Biochemist: What surface does this minibinder cover on its target, a ChrR-like cupin domain-containing protein from Gammaproteobacteria?

Structural biologist: It lies across several strands and their surrounding loops. The structures and outcomes here all come from computation, not measurement.

Biochemist: The target sequence is: MRFVDPLSMEWDAGLVDPQLAPGVAIKPLREDPETGEVSFLYCSPPHRVPPGMAKPQWTHPMVEELYCLEGEYVWGDCGRMGPGGYAWWREDVYHGPAGTDTGYHLFVRTIGGPLVNHFDDEKKPFTWEPEYRPQLPADLMQYAAAYDRPPNY

The starting binder is: MKERVLKLTDKALERFKDNPDTISALSSLKELLKKQKWSPSYYEKAIDYIVKNPSIRHSPFFPI

The predicted pose of the binder on its target:
Amino acid sequence: MRFVDPLSMEWDAGLVDPQLAPGVAIKPLREDPETGEVSFLYCSPPHRVPPGMAKPQWTHPMVEELYCLEGEYVWGDCGRMGPGGYAWWREDVYHGPAGTDTGYHLFVRTIGGPLVNHFDDEKKPFTWEPEYRPQLPADLMQYAAAYDRPPNY
Amino acid sequence: MKERVLKLTDKALERFKDNPDTISALSSLKELLKKQKWSPSYYEKAIDYIVKNPSIRHSPFFPI
């Protein structure tokens, strides 16, 4: 299927580990059955790693790309991104844990295979500049206050 | 194709019955396959990765 309407889809919360990302849900958009590559929308309510829980680091055997549509996605001590932010990494780059004070809504794509997480809590996660925040163009600032409602896409 | 991938998963579960992390990942994958949110081919590729790397703690669930 080449055309998908996410507004007609239900969020599916059954695809995530609730200890690592409680309340997260997805809308599947694309699958390539030859490679196992997928594209999906990914949303989360506000959450933090509970006190006393391990701070998991994970990677996966394929390239991952993320684009932030709404809210803020925080990678522990590594950094964070808001609307218009973009992140990607190769296989073998460890990242995590994830958190958010606002919740978030992302577009996610995998390249080269399915998403299978590989956990190693002893690995050091990557670090980038923690103050990176994309700026909304001036003519779009009127939409910054609209994030307390679902988007129409 | 779903039945073939379910049989592959069950064979892997028996093969790795003494590996709790691998059993946990394969069991979760089996439940996801029953729901068929992705095609059976997706799950077959995920099984293949897990069984080829049995010393690694895996999860087919997202985080990202």

What does L32R do in the binder's second helix?

Structural biologist: The modelled interface deteriorates. Leucine rests against target L15. Arginine keeps that contact and hydrogen-bonds to the target's G14 backbone, but a charge probably suits this greasy spot less well. The starting design remains the baseline.

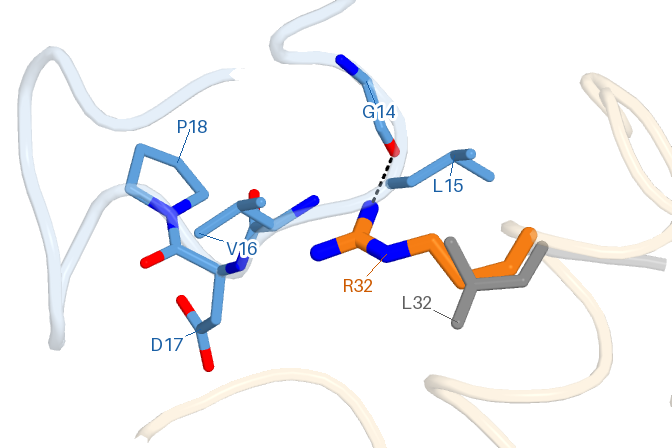
L32R beside target G14 and L15, with the old side chain gray, the new one orange and target residues blue. In every panel, a dashed line is a polar contact in that particular model; only those that persist from model to model count as bonds in the text.

Biochemist: And K37V, in the following loop?

Structural biologist: The modelled interface improves, making this mutant the baseline. Lysine touches target L15 and forms a salt bridge with D12. Valine gives up the bridge and sits against L15 and P28, suggesting that nonpolar contact is worth more here than an ion pair.

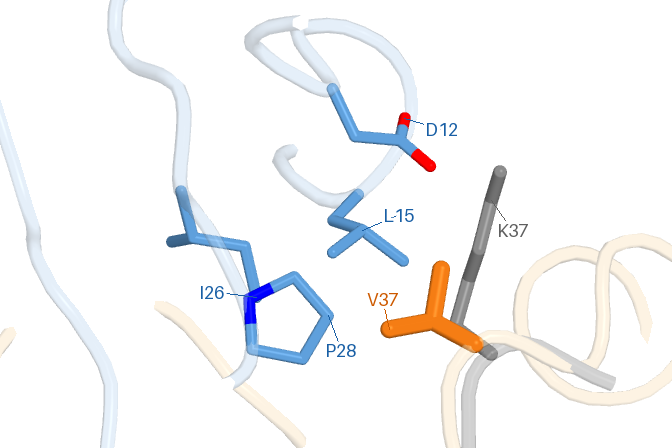
K37V with target D12, L15 and P28.

Biochemist: What about P60M and F61V in the binder's tail?

Structural biologist: The modelled interface is essentially unchanged, so the baseline stays. Proline only grazes target L115, while methionine reaches V116. Valine keeps phenylalanine's contacts with target L15 and V16, adding D17 and a backbone hydrogen bond to N117, for no net benefit.

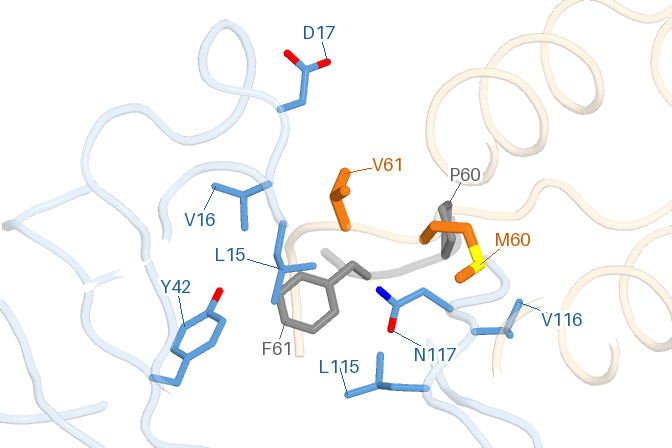
P60M and F61V near target L15, V16 and V116.

Biochemist: How does Y42F, in the third helix, fare with F61E?

Structural biologist: The modelled interface deteriorates sharply, and the mutant cannot be placed reliably. Binder Y42 normally lies against target G36, V38 and P114 and hydrogen-bonds to the L115 backbone. Phenylalanine lacks the hydroxyl for that bond, while glutamate brings charge beside target L15 and V16. Either could be responsible, and neither is kept.

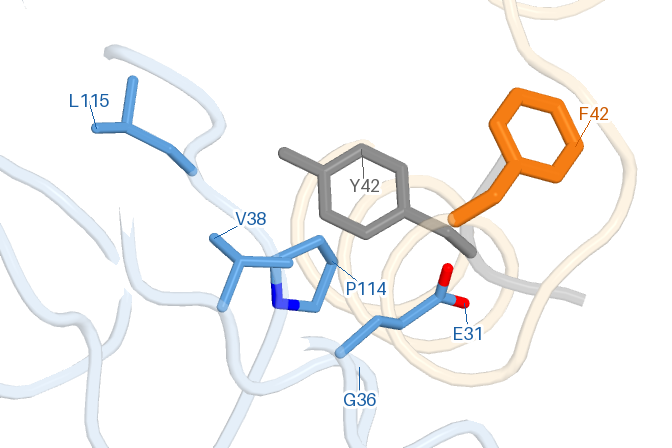
Y42F laid onto the earlier pose, near target V38, P114 and L115.

Biochemist: What happens with K45R and Y49R, along the same helix?

Structural biologist: The modelled interface deteriorates, and both are dropped. R45 retains lysine's hydrogen bond to the target's P33 backbone and adds one to E34. R49 trades tyrosine's contact and hydrogen bond with target H118 for backbone bonds to P61, G112 and P114. Those may not repay the lost ring and the cost of pulling arginines from water.

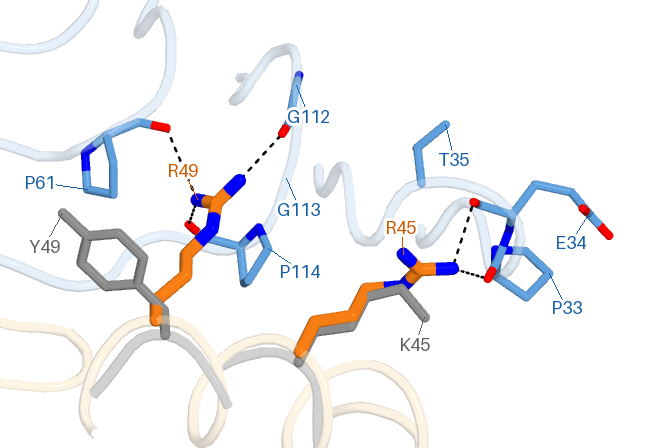
K45R and Y49R with target P33, E34, P61 and P114.

Biochemist: And K45N with Y49N?

Structural biologist: Here too the modelled interface deteriorates, leaving the baseline in place. N45 touches only target P114, losing P33, T35 and G36. N49 still hydrogen-bonds to target H118 and meets V116, but leaves P61. Asparagines seem too short to cover this surface.

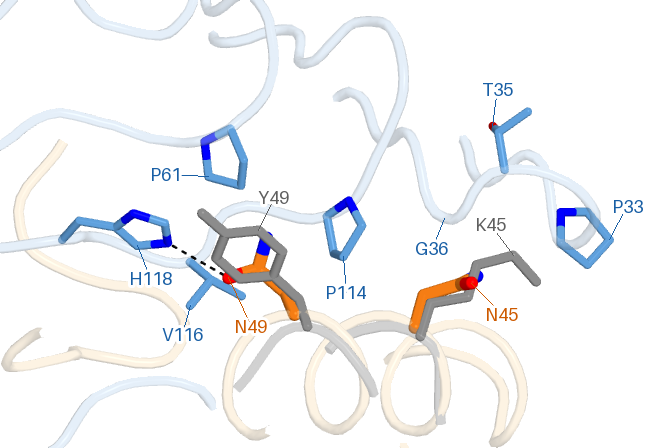
K45N and Y49N near target P114, V116 and H118.

Biochemist: What do I56K and H58T do in the tail?

Structural biologist: They leave the modelled interface about level and are not adopted. Lysine touches target H118 as isoleucine does, and threonine shifts histidine's contact from V116 to H118. Both positions appear tolerant.

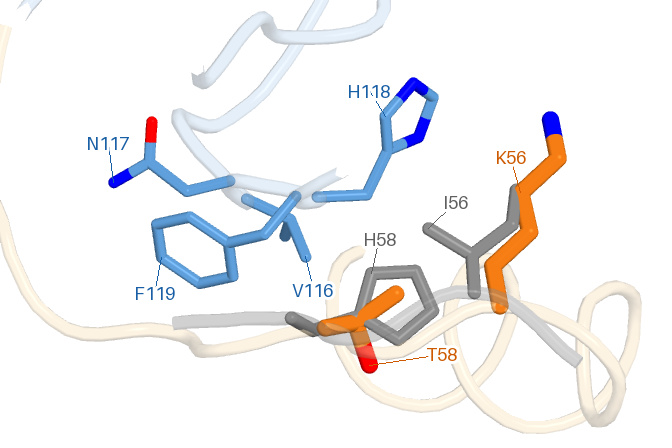
I56K and H58T alongside target V116 and H118.

Biochemist: How about Y42L with Y49F?

Structural biologist: The modelled interface deteriorates severely, with no trustworthy placement, so the baseline holds. Leucine cannot make tyrosine's hydrogen bond to target L115, nor phenylalanine the one to H118. Losing those anchors is a plausible cause, though their shares cannot be separated.

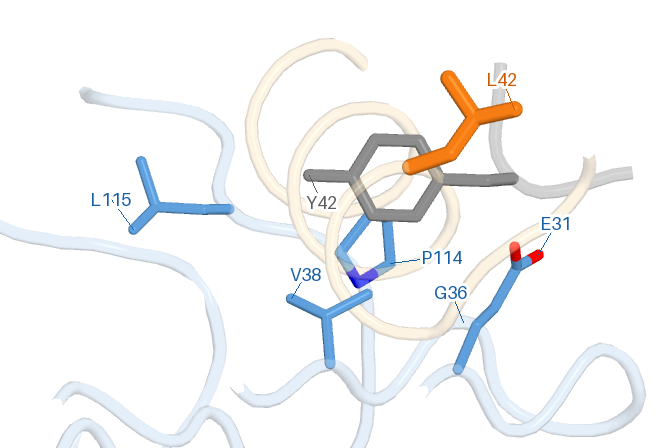
Y42L laid onto the earlier pose, near target G36, V38 and L115.

Biochemist: What comes of W38F, in the middle loop, with P63I in the tail?

Structural biologist: Little changes in the modelled interface, and the baseline stays. Phenylalanine keeps tryptophan's contacts with target P28, E31 and V38, exchanging F40 for L15. Isoleucine adds target D17 and L20 to proline's W58 and F119, and the backbone hydrogen bond moves from N117 to H60.

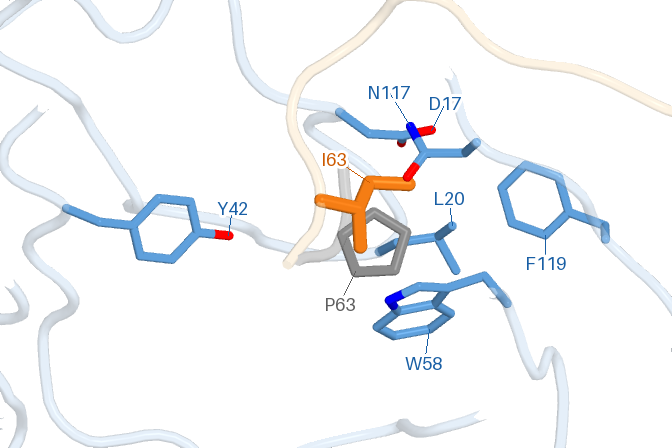
P63I among target D17, L20, W58 and F119.

Biochemist: And W38F with P63L?

Structural biologist: With this pair the modelled interface improves, and both mutations enter the baseline. F38 touches target P28, E31 and V38. L63 nestles among target L20, W58, N117 and F119, its backbone bonded to H60, while binder F62 gains a backbone bond with target L15. Only position 63 differs from the previous mutant, so leucine, branching farther from the backbone, apparently fits better than isoleucine.

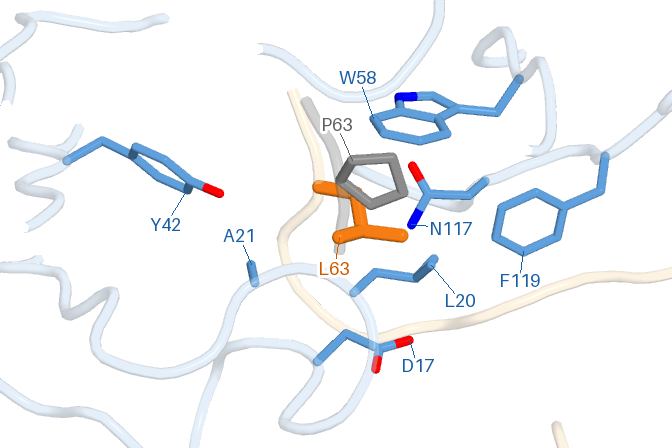
P63L among target L20, W58, N117 and F119.

Biochemist: What about P60W with F61E?

Structural biologist: The modelled interface deteriorates, so neither stays. Tryptophan covers target L115 and V116, where proline hardly reaches, and glutamate preserves phenylalanine's contacts. However, it puts a negative charge beside target D17, and binder S59 loses a hydrogen bond to N117. Repulsion or bulk could explain the result.

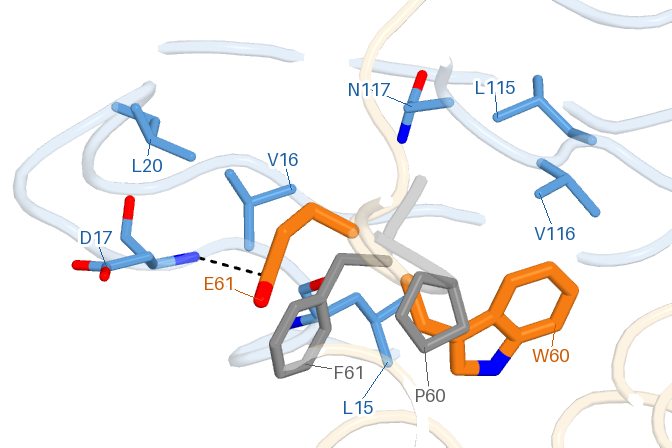
P60W and F61E near target D17, L115 and V116.

Biochemist: How does the binder take R57M with I64K?

Structural biologist: Its modelled interface deteriorates drastically, leaving no dependable arrangement, and the baseline stands. Methionine cannot reproduce R57's salt bridge with target D121. The terminal I64 occupies a pocket lined by target F40, Y42, E64, Y73 and V108, whose largely nonpolar walls probably disfavor lysine.

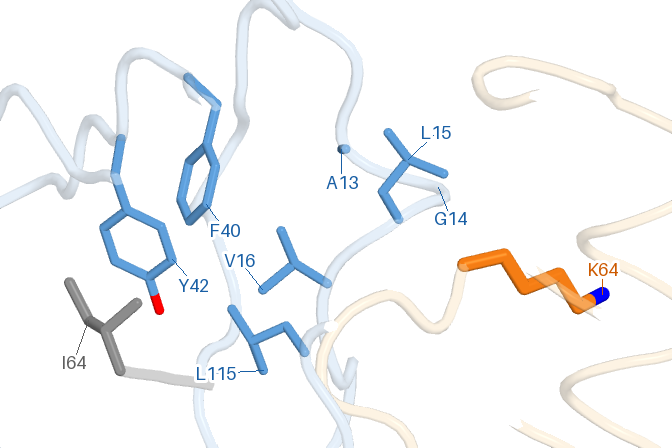
I64K laid onto the earlier pose, near target V16, F40 and Y42.

Biochemist: And H58T with F62I?

Structural biologist: The modelled interface improves, giving a new baseline with both. Threonine only brushes the target, losing histidine's hydrogen bond to N117. Isoleucine keeps phenylalanine's backbone bond with target L15 and its contacts with I26, F40 and L115, exchanging V38 for L15 and Y42. Binder Y49 also regains its bond to target H118. A snugger fit at 62 is plausible, but neither mutation is tested alone.

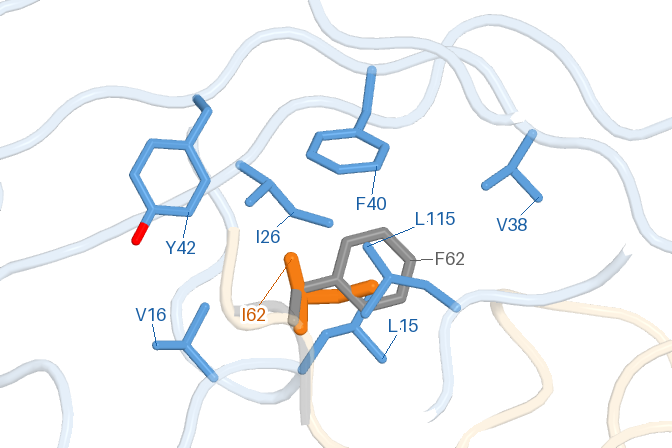
F62I among target L15, I26, F40, Y42 and L115.

Biochemist: What does I64W do?

Structural biologist: The modelled interface deteriorates markedly, and isoleucine stays. Tryptophan abandons the pocket at target F40, Y42, E64 and V108, along with the backbone bond to H95, and lies against L20, K55, W58 and F119. Binder L63 also loses its bond to target H60. The ring is probably too large, displacing the tail.

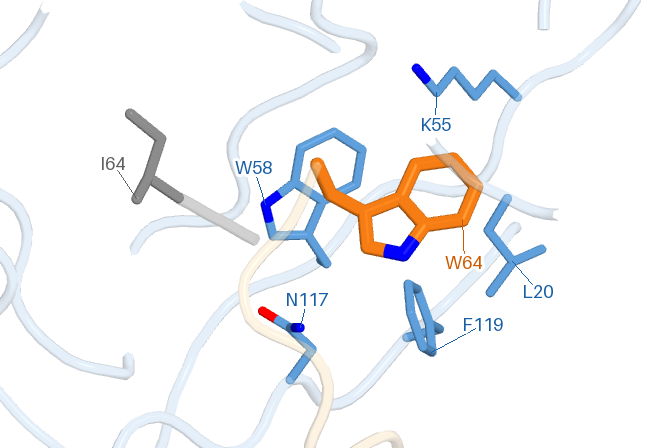
I64W with the old binder laid onto the new pose, near target L20, K55, W58 and F119.

Biochemist: What about Y42E with I62N?

Structural biologist: A steep deterioration leaves the modelled interface without a credible pose, so the baseline is retained. Glutamate removes the ring lying against target V38 and P114, and asparagine brings a polar group to the hydrophobic site around I26 and F40. Either could be costly.

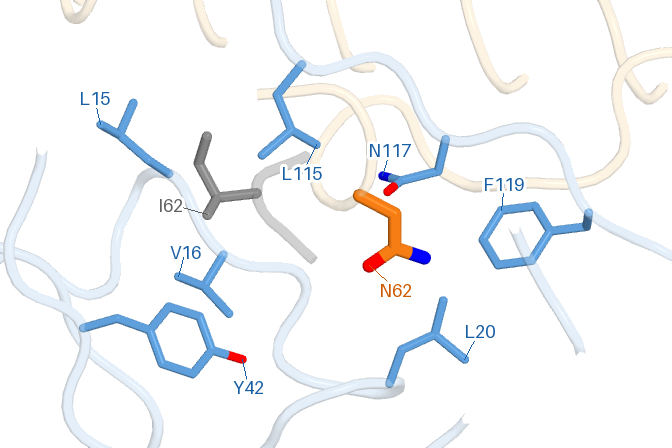
I62N laid onto the earlier pose, near target L15, Y42 and L115.

Biochemist: And F38N with S41M, early in the third helix?

Structural biologist: The modelled interface holds steady, and the baseline does too. Asparagine swaps contacts with target L15, P28 and V38 for a hydrogen bond to E31. Methionine makes the opposite trade, leaning on target P33 instead of bonding to its backbone. The two may offset each other.

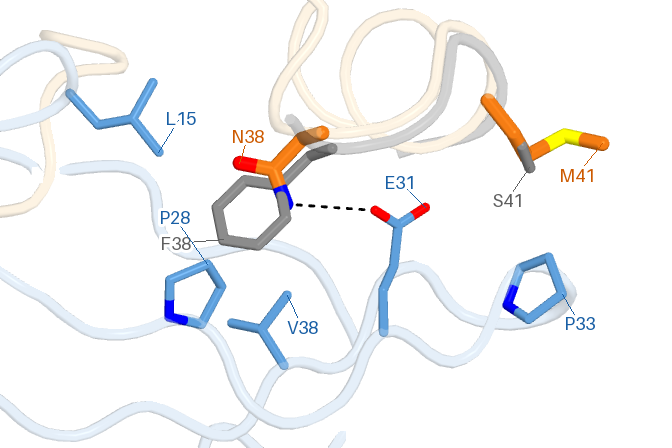
F38N and S41M near target P28, E31 and P33.

Biochemist: What happens with L63A?

Structural biologist: The modelled interface deteriorates, so leucine is kept. Alanine retains target W58 and the backbone bond to H60, but cannot reach L20, N117 or F119. That suggests leucine contributes by filling this space.

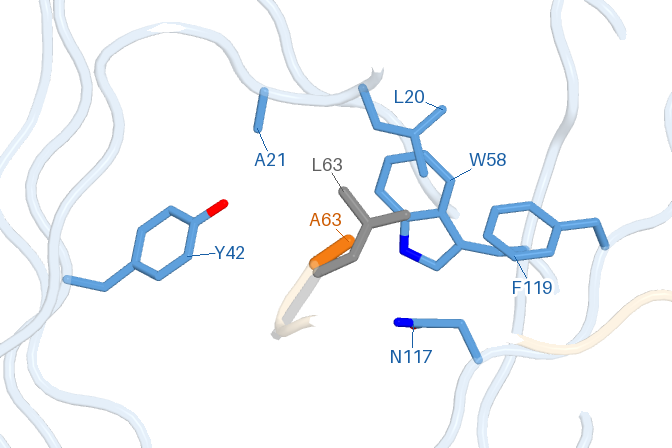
L63A with target L20, W58 and F119.

Biochemist: And R57N with L63P?

Structural biologist: The modelled interface deteriorates greatly, and both are rejected. Asparagine keeps the backbone pairing with target F119, but loses arginine's side-chain contact there and the D121 salt bridge. Proline keeps target W58 and F119 but loses L20, and its backbone bond returns from H60 to N117. Both losses probably contribute.

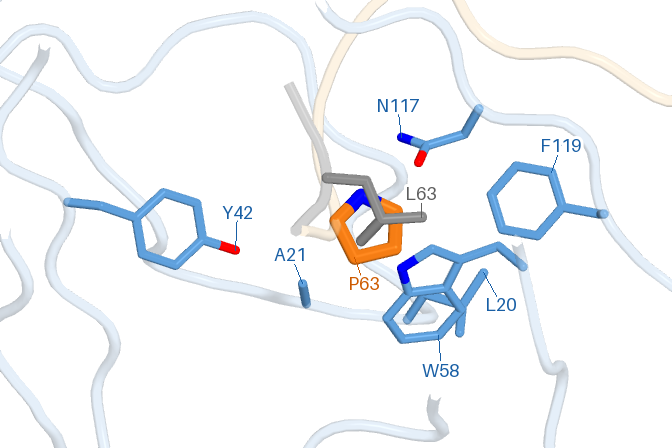
L63P near target L20, W58 and F119.

Biochemist: Which design comes out best?

Structural biologist: The one carrying K37V, W38F, H58T, F62I and P63L, whose modelled interface is confidently placed and much improved over the start. Its sequence is: MKERVLKLTDKALERFKDNPDTISALSSLKELLKKQVFSPSYYEKAIDYIVKNPSIRTSPFILI

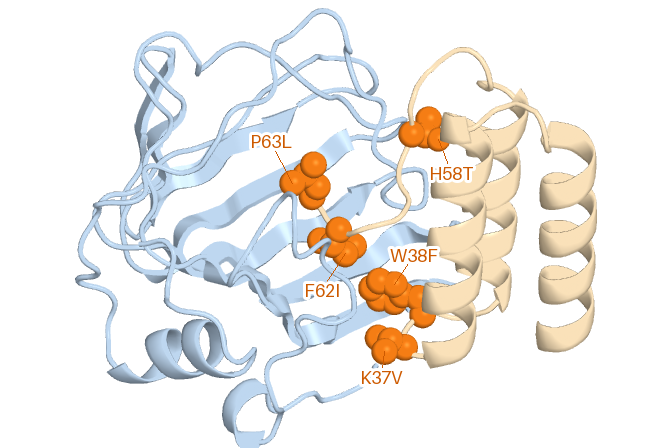
The final complex, with the target pale blue, the binder pale orange and side chains differing from the start as orange spheres.

Biochemist: So what does this target want from a binder?

Structural biologist: The predictions favor a tail ending in medium-sized hydrophobic residues: I62 against target I26 and F40, L63 between L20, W58 and F119, and I64 in the pocket by V108. Near target L15, they prefer nonpolar residues at binder positions 32 and 37 to positive charges.

They also favor keeping binder Y42 bonded to target L115, R57 paired with D121, and K45 and Y49 along the third helix, although these are only ever changed in paired mutations. Binder positions 38, 41, 56 and 58 look more forgiving. Avoid a large ring at 64 or a tiny side chain at 63, and be wary of glutamate at 61 and polar groups at 62 or 64. Extra hydrogen bonds alone do not guarantee stronger predicted binding.